# Binding the loops and helices of CbiX

The problem at this site is to cover small nonpolar side chains that lie among charged ones. A binder has to pack against valine, leucine and alanine without stranding the neighboring aspartates and arginines. The target is the cobalamin biosynthesis protein CbiX from a Planctomycetota bacterium, and the binder is an 88-residue minibinder. All structures here are computed, so every effect on binding is a prediction, not a measurement.

Target sequence: MLGILLVDHGSRRAEANAQLDDMAARVARLLPPGTPLATAHLDVCAPTIADGIAVLLARGCDELRVLLYFLSDGRHVREDIPGLVRAALAAHPQVRWSMGGALGPDDVLAQLMLARAGITPASSPP

Starting binder: GEELREAARERARRLMELMREAKAAGDTALFRAYYRQAMAVFYRYLVAEGLEGEADELYDYFKENLDKMNNDEEERYAEELYRRYFEQ

Here is the predicted structure of the unmutated complex.
Amino acid sequence: MLGILLVDHGSRRAEANAQLDDMAARVARLLPPGTPLATAHLDVCAPTIADGIAVLLARGCDELRVLLYFLSDGRHVREDIPGLVRAALAAHPQVRWSMGGALGPDDVLAQLMLARAGITPASSPP
Amino acid sequence: GEELREAARERARRLMELMREAKAAGDTALFRAYYRQAMAVFYRYLVAEGLEGEADELYDYFKENLDKMNNDEEERYAEELYRRYFEQ
Repeated sequence: MLGILLVDHGSRRAEANAQLDDMAARVARLLPPGTPLATAHLDVCAPTIADGIAVLLARGCDELRVLLYFLSDGRHVREDIPGLVRAALAAHPQVRWSMGGALGPDDVLAQLMLARAGITPASSPP
Repeated sequence: GEELREAARERARRLMELMREAKAAGDTALFRAYYRQAMAVFYRYLVAEGLEGEADELYDYFKENLDKMNNDEEERYAEELYRRYFEQ
């Protein structure tokens, strides 16, 4: 059964961490109903990556897909998150996992930025 | 309480064993992952015990030094925390 782990950087500030819950609800609406989804923060504050993986394993997931709420591929994306996933799955060699890329750069993200600034994109399609 | 403390102690102990194993294997990325998990165990324990000042102190030290410490320094810090909170 496929489980989804949505990861951001995280913070001690509760309102900043709550934004990931909002994003998780949005992602869940785009998935098949009942798809296991957990959130996790890279920082030490709960839920951690280990916590989120434990939730998905307890739900019977044997394949994990990590989604990154990060704008770019920094050291955390390339090194720390995969390391933490490997560590949390060390006792579960049967579980397979993969990780998506960071959000940007992407045309959809560029369009969102213009929309948020109230700027209409030029009408010059590819 | 005592059940919470014993659970945190055992998790931290196991993570520190895994840190040592990763270091012996030369796997610095895995060591750092276990180190981050150990810091989360200590942090969560301190918050749950109402030791918010100590939890904040740990968080600040961890964030300030994460990219500045080698694995030996990280191990020593984890050992200091373990002694302070679980071996009194």

Binder helices 2 and 3 form most of the interface. Each round edits the baseline, meaning the best design so far. Residues belong to the binder unless labeled as the target's.

## The start of helix 2 and the surface around target A87

In round 1, engineering L30I+Y34H+Q37L into the baseline is predicted to loosen binding greatly. L30 and Y34 originally pack against target A87, while Q37 grazes target A50, L84, A87 and A88. The variant has no reliable pose, so its contacts are unknown. Reshaping the cover over target A87 may be the cost.

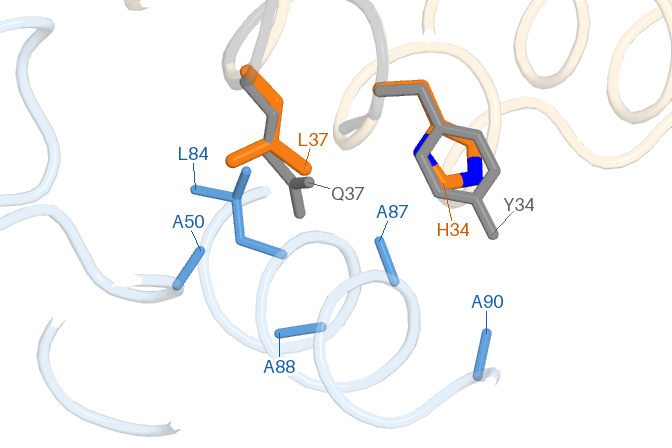
Q37L and Y34H near target A50, L84, A87, A88 and A90, with old side chains gray, new ones orange and target residues blue. Each close-up shows one of several predicted models, with close polar atoms joined by dashes; some don't hold up in repeat predictions, and the text doesn't count them.

Binding after L30N+M39V, in round 2, is predicted to be much weaker. Asparagine puts a polar amide where leucine meets the methyl group of target A87, plausibly a poor match. M39 only brushes target V44, but valine is less comfortable in a helix. The model cannot place this variant with confidence.

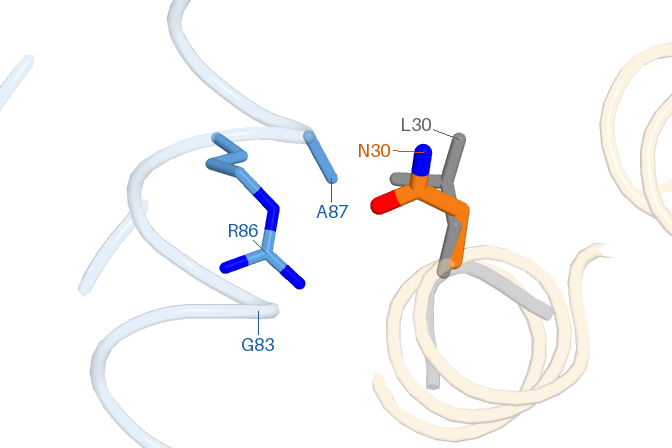
L30N beside target G83, R86 and A87.

Versus the baseline, round 3's L30Y+Y59R variant is probably a far weaker binder in the model. Besides enlarging position 30, it replaces Y59 on helix 3, which lies against target R12, D43 and V44 and hydrogen-bonds to that aspartate. An arginine might be repelled by target R12, though no dependable pose shows this.

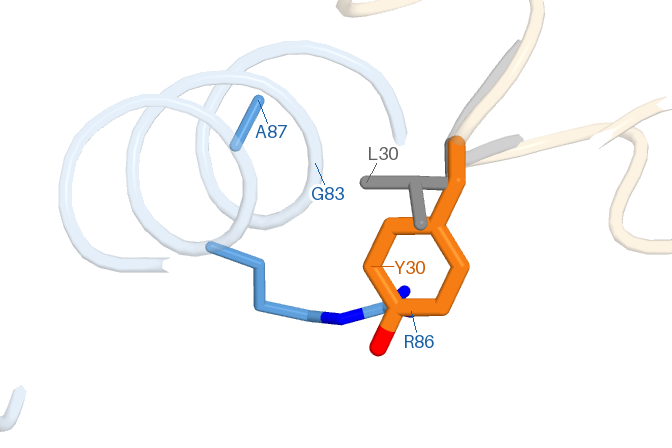
L30Y near target G83, R86 and A87, with the variant laid onto the earlier pose.

Introduced in round 4, D27E+Q37M is expected to weaken binding sharply. D27, in the loop before helix 2, forms a salt bridge with target R86. Glutamate keeps the charge and methionine is close to glutamine in size, yet the pose becomes uncertain. The original contacts do not explain so large a loss.

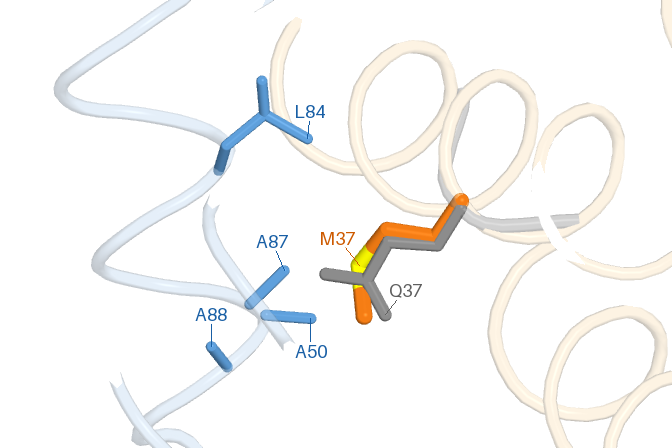
Q37M near target A50, L84, A87 and A88, overlaid on the earlier pose.

## Helices 2 and 3 around target V44 and L84

Predicted binding after L30F+Y59F+F62P, in round 5, is far weaker, with no trustworthy pose. Position 30 gains a ring, and position 59 loses the hydroxyl available to bond with target D43. F62 packs against target V44, and proline there both removes its ring and is likely to distort helix 3.

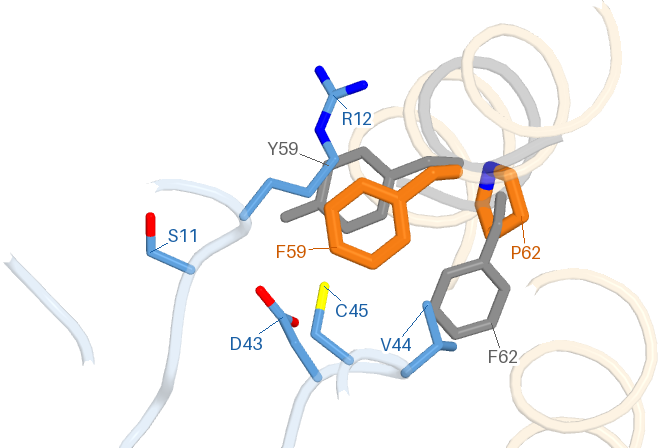
Y59F and F62P near target S11, R12, D43, V44 and C45, overlaid on the earlier pose.

Against the baseline, round 6's R44D+Y59M variant is predicted to be much the weaker binder. R44 pairs with target D51, so aspartate would turn attraction into repulsion. Methionine cannot reproduce tyrosine's flat ring or hydroxyl. Both explanations are inferences, since the variant finds no convincing placement.

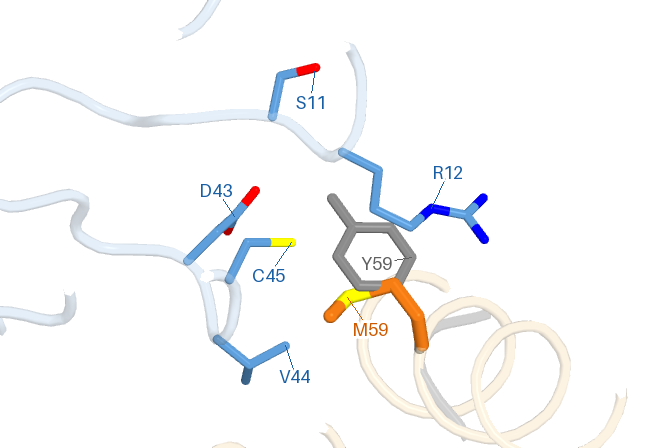
Y59M near target S11, R12, D43, V44 and C45, overlaid on the earlier pose.

Built into the baseline in round 7, A33V+K63F loosens predicted binding. V33 packs on target G83 and L84, as alanine does. F63 rests against target H9 and D43, giving up lysine's salt bridge to the latter. The D27 bridge to target R86 also disappears, as does the packing of L30 and Y34 on target A87. The bulkier valine may prop this end of helix 2 away.

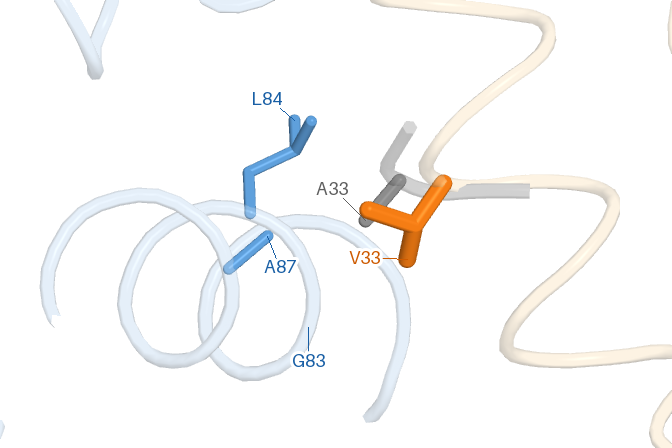
A33V against target G83, L84 and A87.

Binding after R36I+A40G+Y43M, in round 8, is computed to be weaker. R36 packs on target L42, D80 and L84, hydrogen-bonds to the backbone of the first and forms a salt bridge with the second. I36 merely skims target V44 and L84. G40 nearly loses alanine's contact with target V44, and M43 keeps that valine but not tyrosine's contact with target C45. Salt bridges from R44 to target D51 and D60 to target R12 also go. The smaller side chains probably leave the center underpacked.

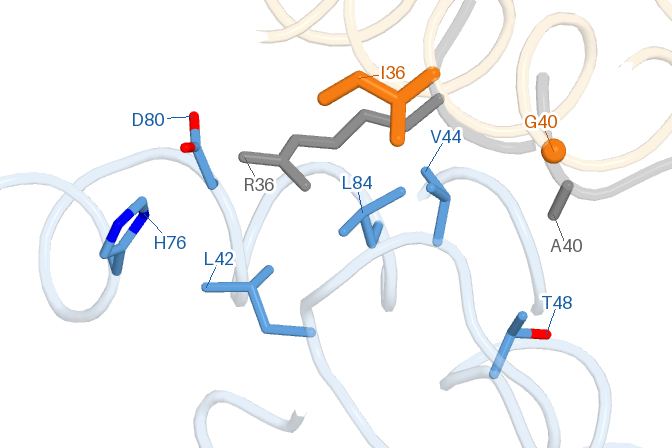
R36I and A40G among target L42, V44, T48, H76, D80 and L84.

## The rim near target E79 and the loops bearing R12 and D43

Versus the baseline, round 9's A12V+A29I variant is probably the stronger binder, by prediction. Position 12, in helix 1, has no lasting target contact in either form. A29 has none either, but I29 reaches target E79, presumably the nonpolar stem of its side chain. That is the likelier source of the gain, although the edits are not tested separately. Both join the baseline.

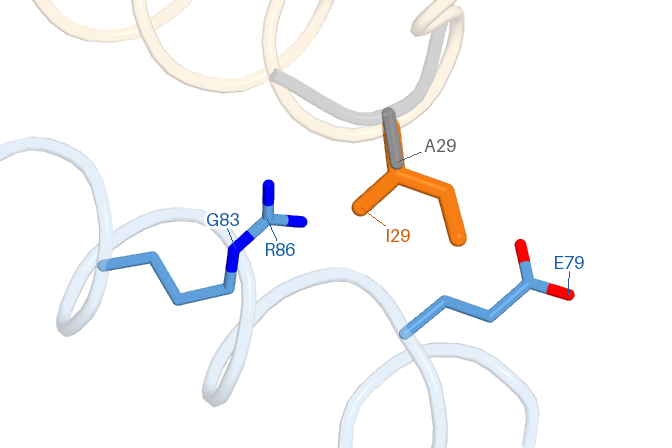
A29I near target E79, G83 and R86.

Engineered into this baseline in round 10, Y43D+D67S is predicted to loosen binding considerably. Y43 packs on target R12 and V44. D43 in the binder still touches that valine and gains a salt bridge to target R12, while S67 gives up aspartate's bridge to target R75. The new ion pair apparently cannot repay the loss of both the ring and the old pairing.

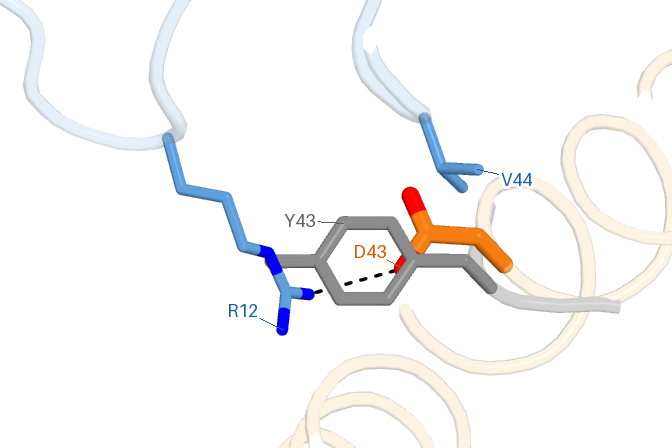
Y43D beside target R12 and V44.

Modeled binding after L30S+Y59V, in round 11, is much weaker. L30 now packs on target R86 and A87, whereas serine holds neither, and the nearby D27 bridge to target R86 is lost. V59 still meets target R12 and V44 but loses both packing and hydrogen bonding with target D43. Both replacements look too short.

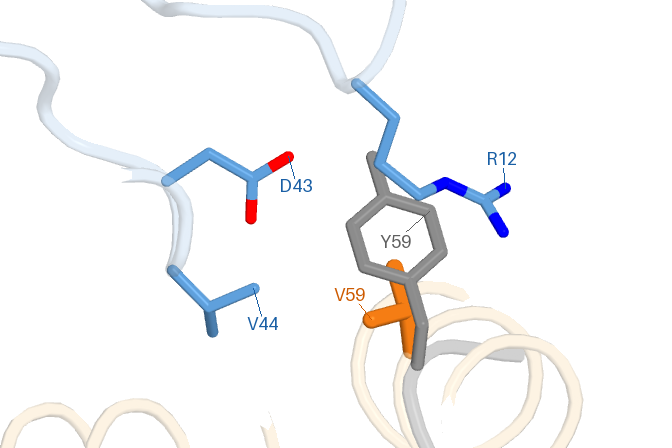
Y59V near target R12, D43 and V44.

Compared with the baseline, round 12's R44A+Y59H variant is expected to bind far more weakly. Alanine abandons the salt bridge to target D51. H59 keeps the hydrogen bond to target D43 and contact with target R12, but no longer packs on target D43 or V44, and the pose shifts. Preserving that hydrogen bond is not enough in this combination.

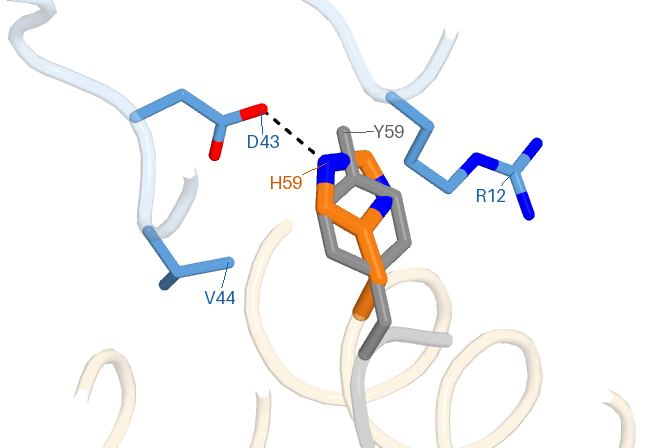
Y59H near target R12, D43 and V44.

Added in round 13, T28R+Q37N+Y82L tightens predicted binding. T28 makes no steady contact, but R28 forms a salt bridge with target E79, despite approaching the like charge of target R75. N37 still grazes target A50, L84 and A87, and position 82 in helix 4 stays off the target. Y43 also gains packing on target C45. The new bridge plausibly helps, though its share is unknown. All three edits carry forward.

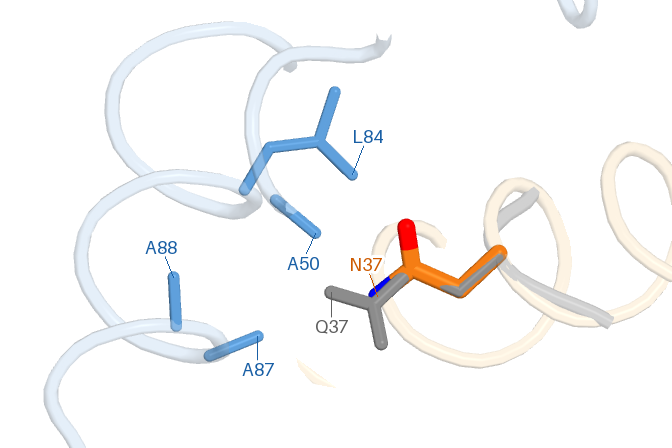
Q37N near target A50, L84, A87 and A88.

## The charged flank and the packed center

Binding after D27E+M39V+D67E, in round 14, is predicted to be far weaker, and the pose is unresolved. D27 and D67 pair with target R86 and R75, respectively. Lengthening them may misplace their charges, but M39V, beside target V44, could also be responsible, having appeared in round 2 as well.

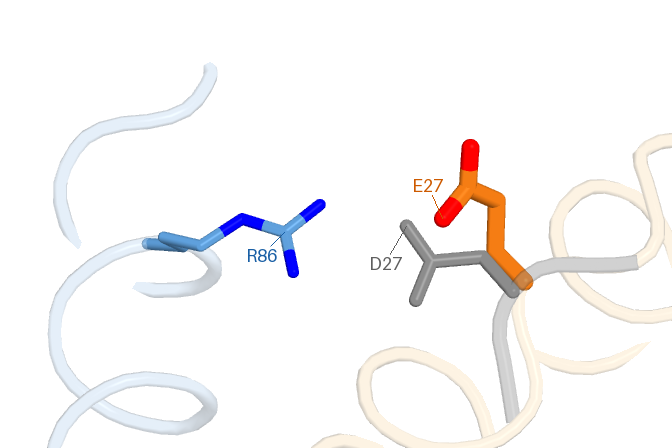
D27E beside target R86, overlaid on the earlier pose.

Versus the baseline, round 15's I29V+Y59M+F62W variant is modeled as a much weaker binder. Valine shortens the side chain touching target E79, methionine removes the ring and hydroxyl at target D43, and tryptophan may crowd target V44. Without a credible pose, these possibilities cannot be separated.

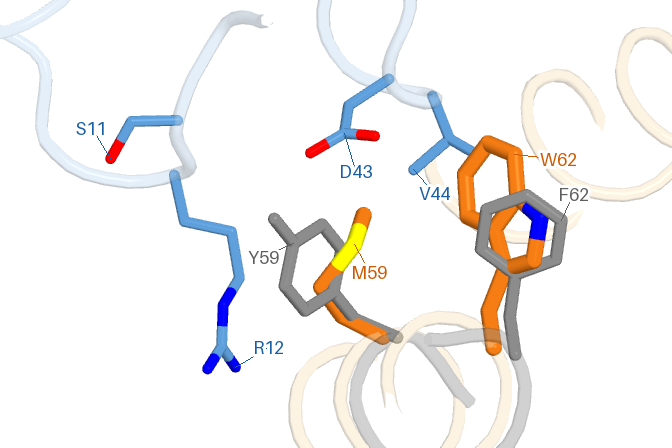
Y59M and F62W near target S11, R12, D43 and V44, overlaid on the earlier pose.

Placed in the baseline in round 16, R28S+R36Y+K63F is computed to loosen binding greatly. S28 loses the bridge to target E79, and the binder adopts a different pose. Y36 leaves target L42, D80 and L84 to pack against and hydrogen-bond with target R59. F63 leaves target D43 for target A54, V55 and A58. Removing these positive charges together probably unmoors the binder from the site's acidic residues.

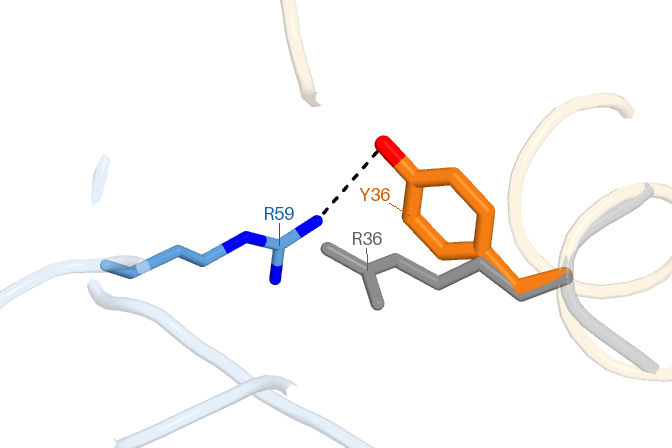
R36Y near target R59, with the old binder laid onto the new pose.

Binding after R36M+F86L, in round 17, is predicted to be stronger. M36 keeps arginine's packing on target L42, D80 and L84 while dropping its hydrogen bond and salt bridge. Position 86 in helix 4 has no steady target contact before or after. Y43 loses its packing on target R12, and K63 its bridge to target D43. A long, flexible side chain may matter more at position 36 than charge, since neither isoleucine nor tyrosine keeps this packing in earlier variants. F86L could contribute indirectly, and both edits are kept.

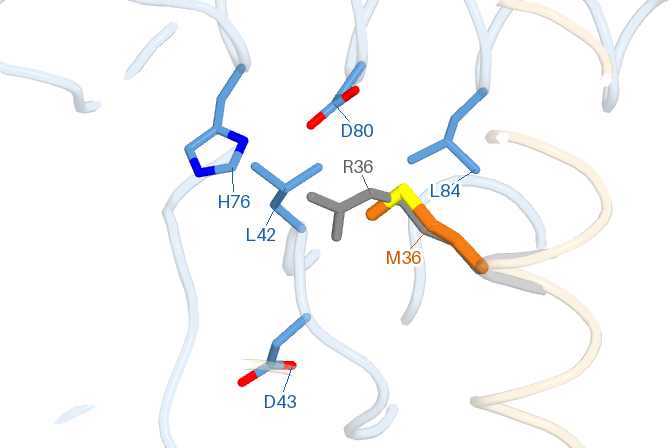
R36M among target L42, D43, H76, D80 and L84.

Relative to the baseline, round 18's L30Y+F62Y variant is predicted to be by far the weaker binder. Y30 still packs on target R86 and A87, Y62 still meets target V44, and Y43 regains target R12. However, the bridges from D27 to target R86 and R28 to target E79 vanish, and R28 leaves the vicinity of target R75. The larger residue at position 30 may displace its charged neighbors.

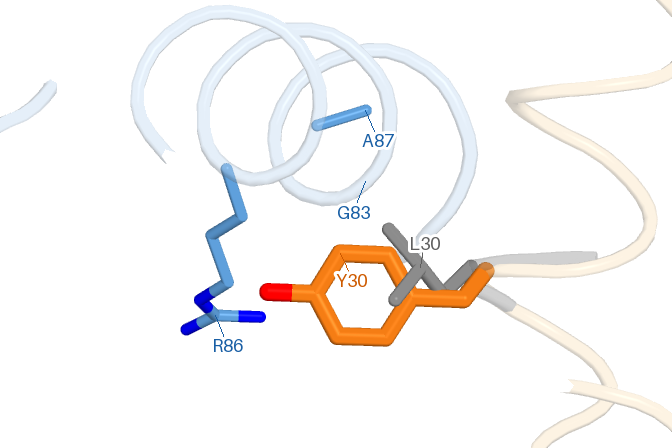
L30Y against target G83, R86 and A87.

## The whole interface

The best design is the round 17 baseline, carrying A12V+T28R+A29I+R36M+Q37N+Y82L+F86L. Its interface is modeled with confidence, and it is predicted to bind far better than the start.

Final binder: GEELREAARERVRRLMELMREAKAAGDRILFRAYYMNAMAVFYRYLVAEGLEGEADELYDYFKENLDKMNNDEEERYAEELLRRYLEQ

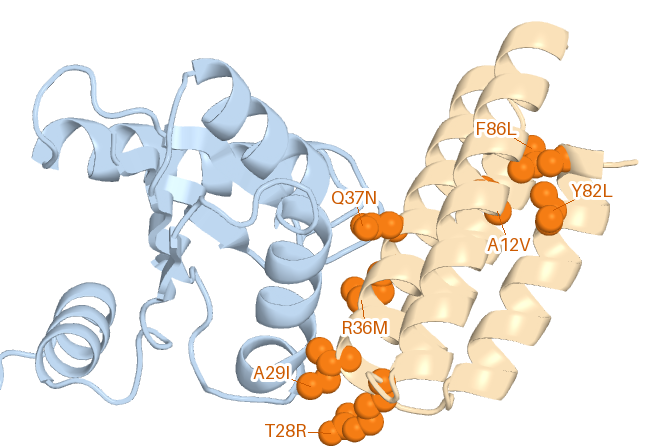
The final complex, with the target pale blue, the binder pale orange and side chains that differ from the start as orange spheres.

The predictions favor a closely fitted, mostly nonpolar center. A40, Y43, Y59 and F62 surround target V44, with Y59 also hydrogen-bonding to target D43. Flexible M36 reaches target L42 and L84, small A33 sits over target G83 and L84, and L30 and Y34 cover target A87. At the rim, I29 adds packing on target E79.

Around that center, they favor complementary charges: D27 for target R86, R28 for target E79, R32 for target D80, R44 for target D51, D56 and D60 for target R12, and D67 for target R75. K63 supplies a hydrogen bond to target H9.

Every edit arrives in company, so single-position lessons remain tentative. Still, all variants that replace L30 or Y59 fare much worse in the models. The predictions also argue against shrinking the residues around target V44, adding bulk at position 33, or removing or lengthening the acidic side chains at positions 27 and 67. They favor keeping the central packing, even at the price of a salt bridge, while adding contacts at the rim.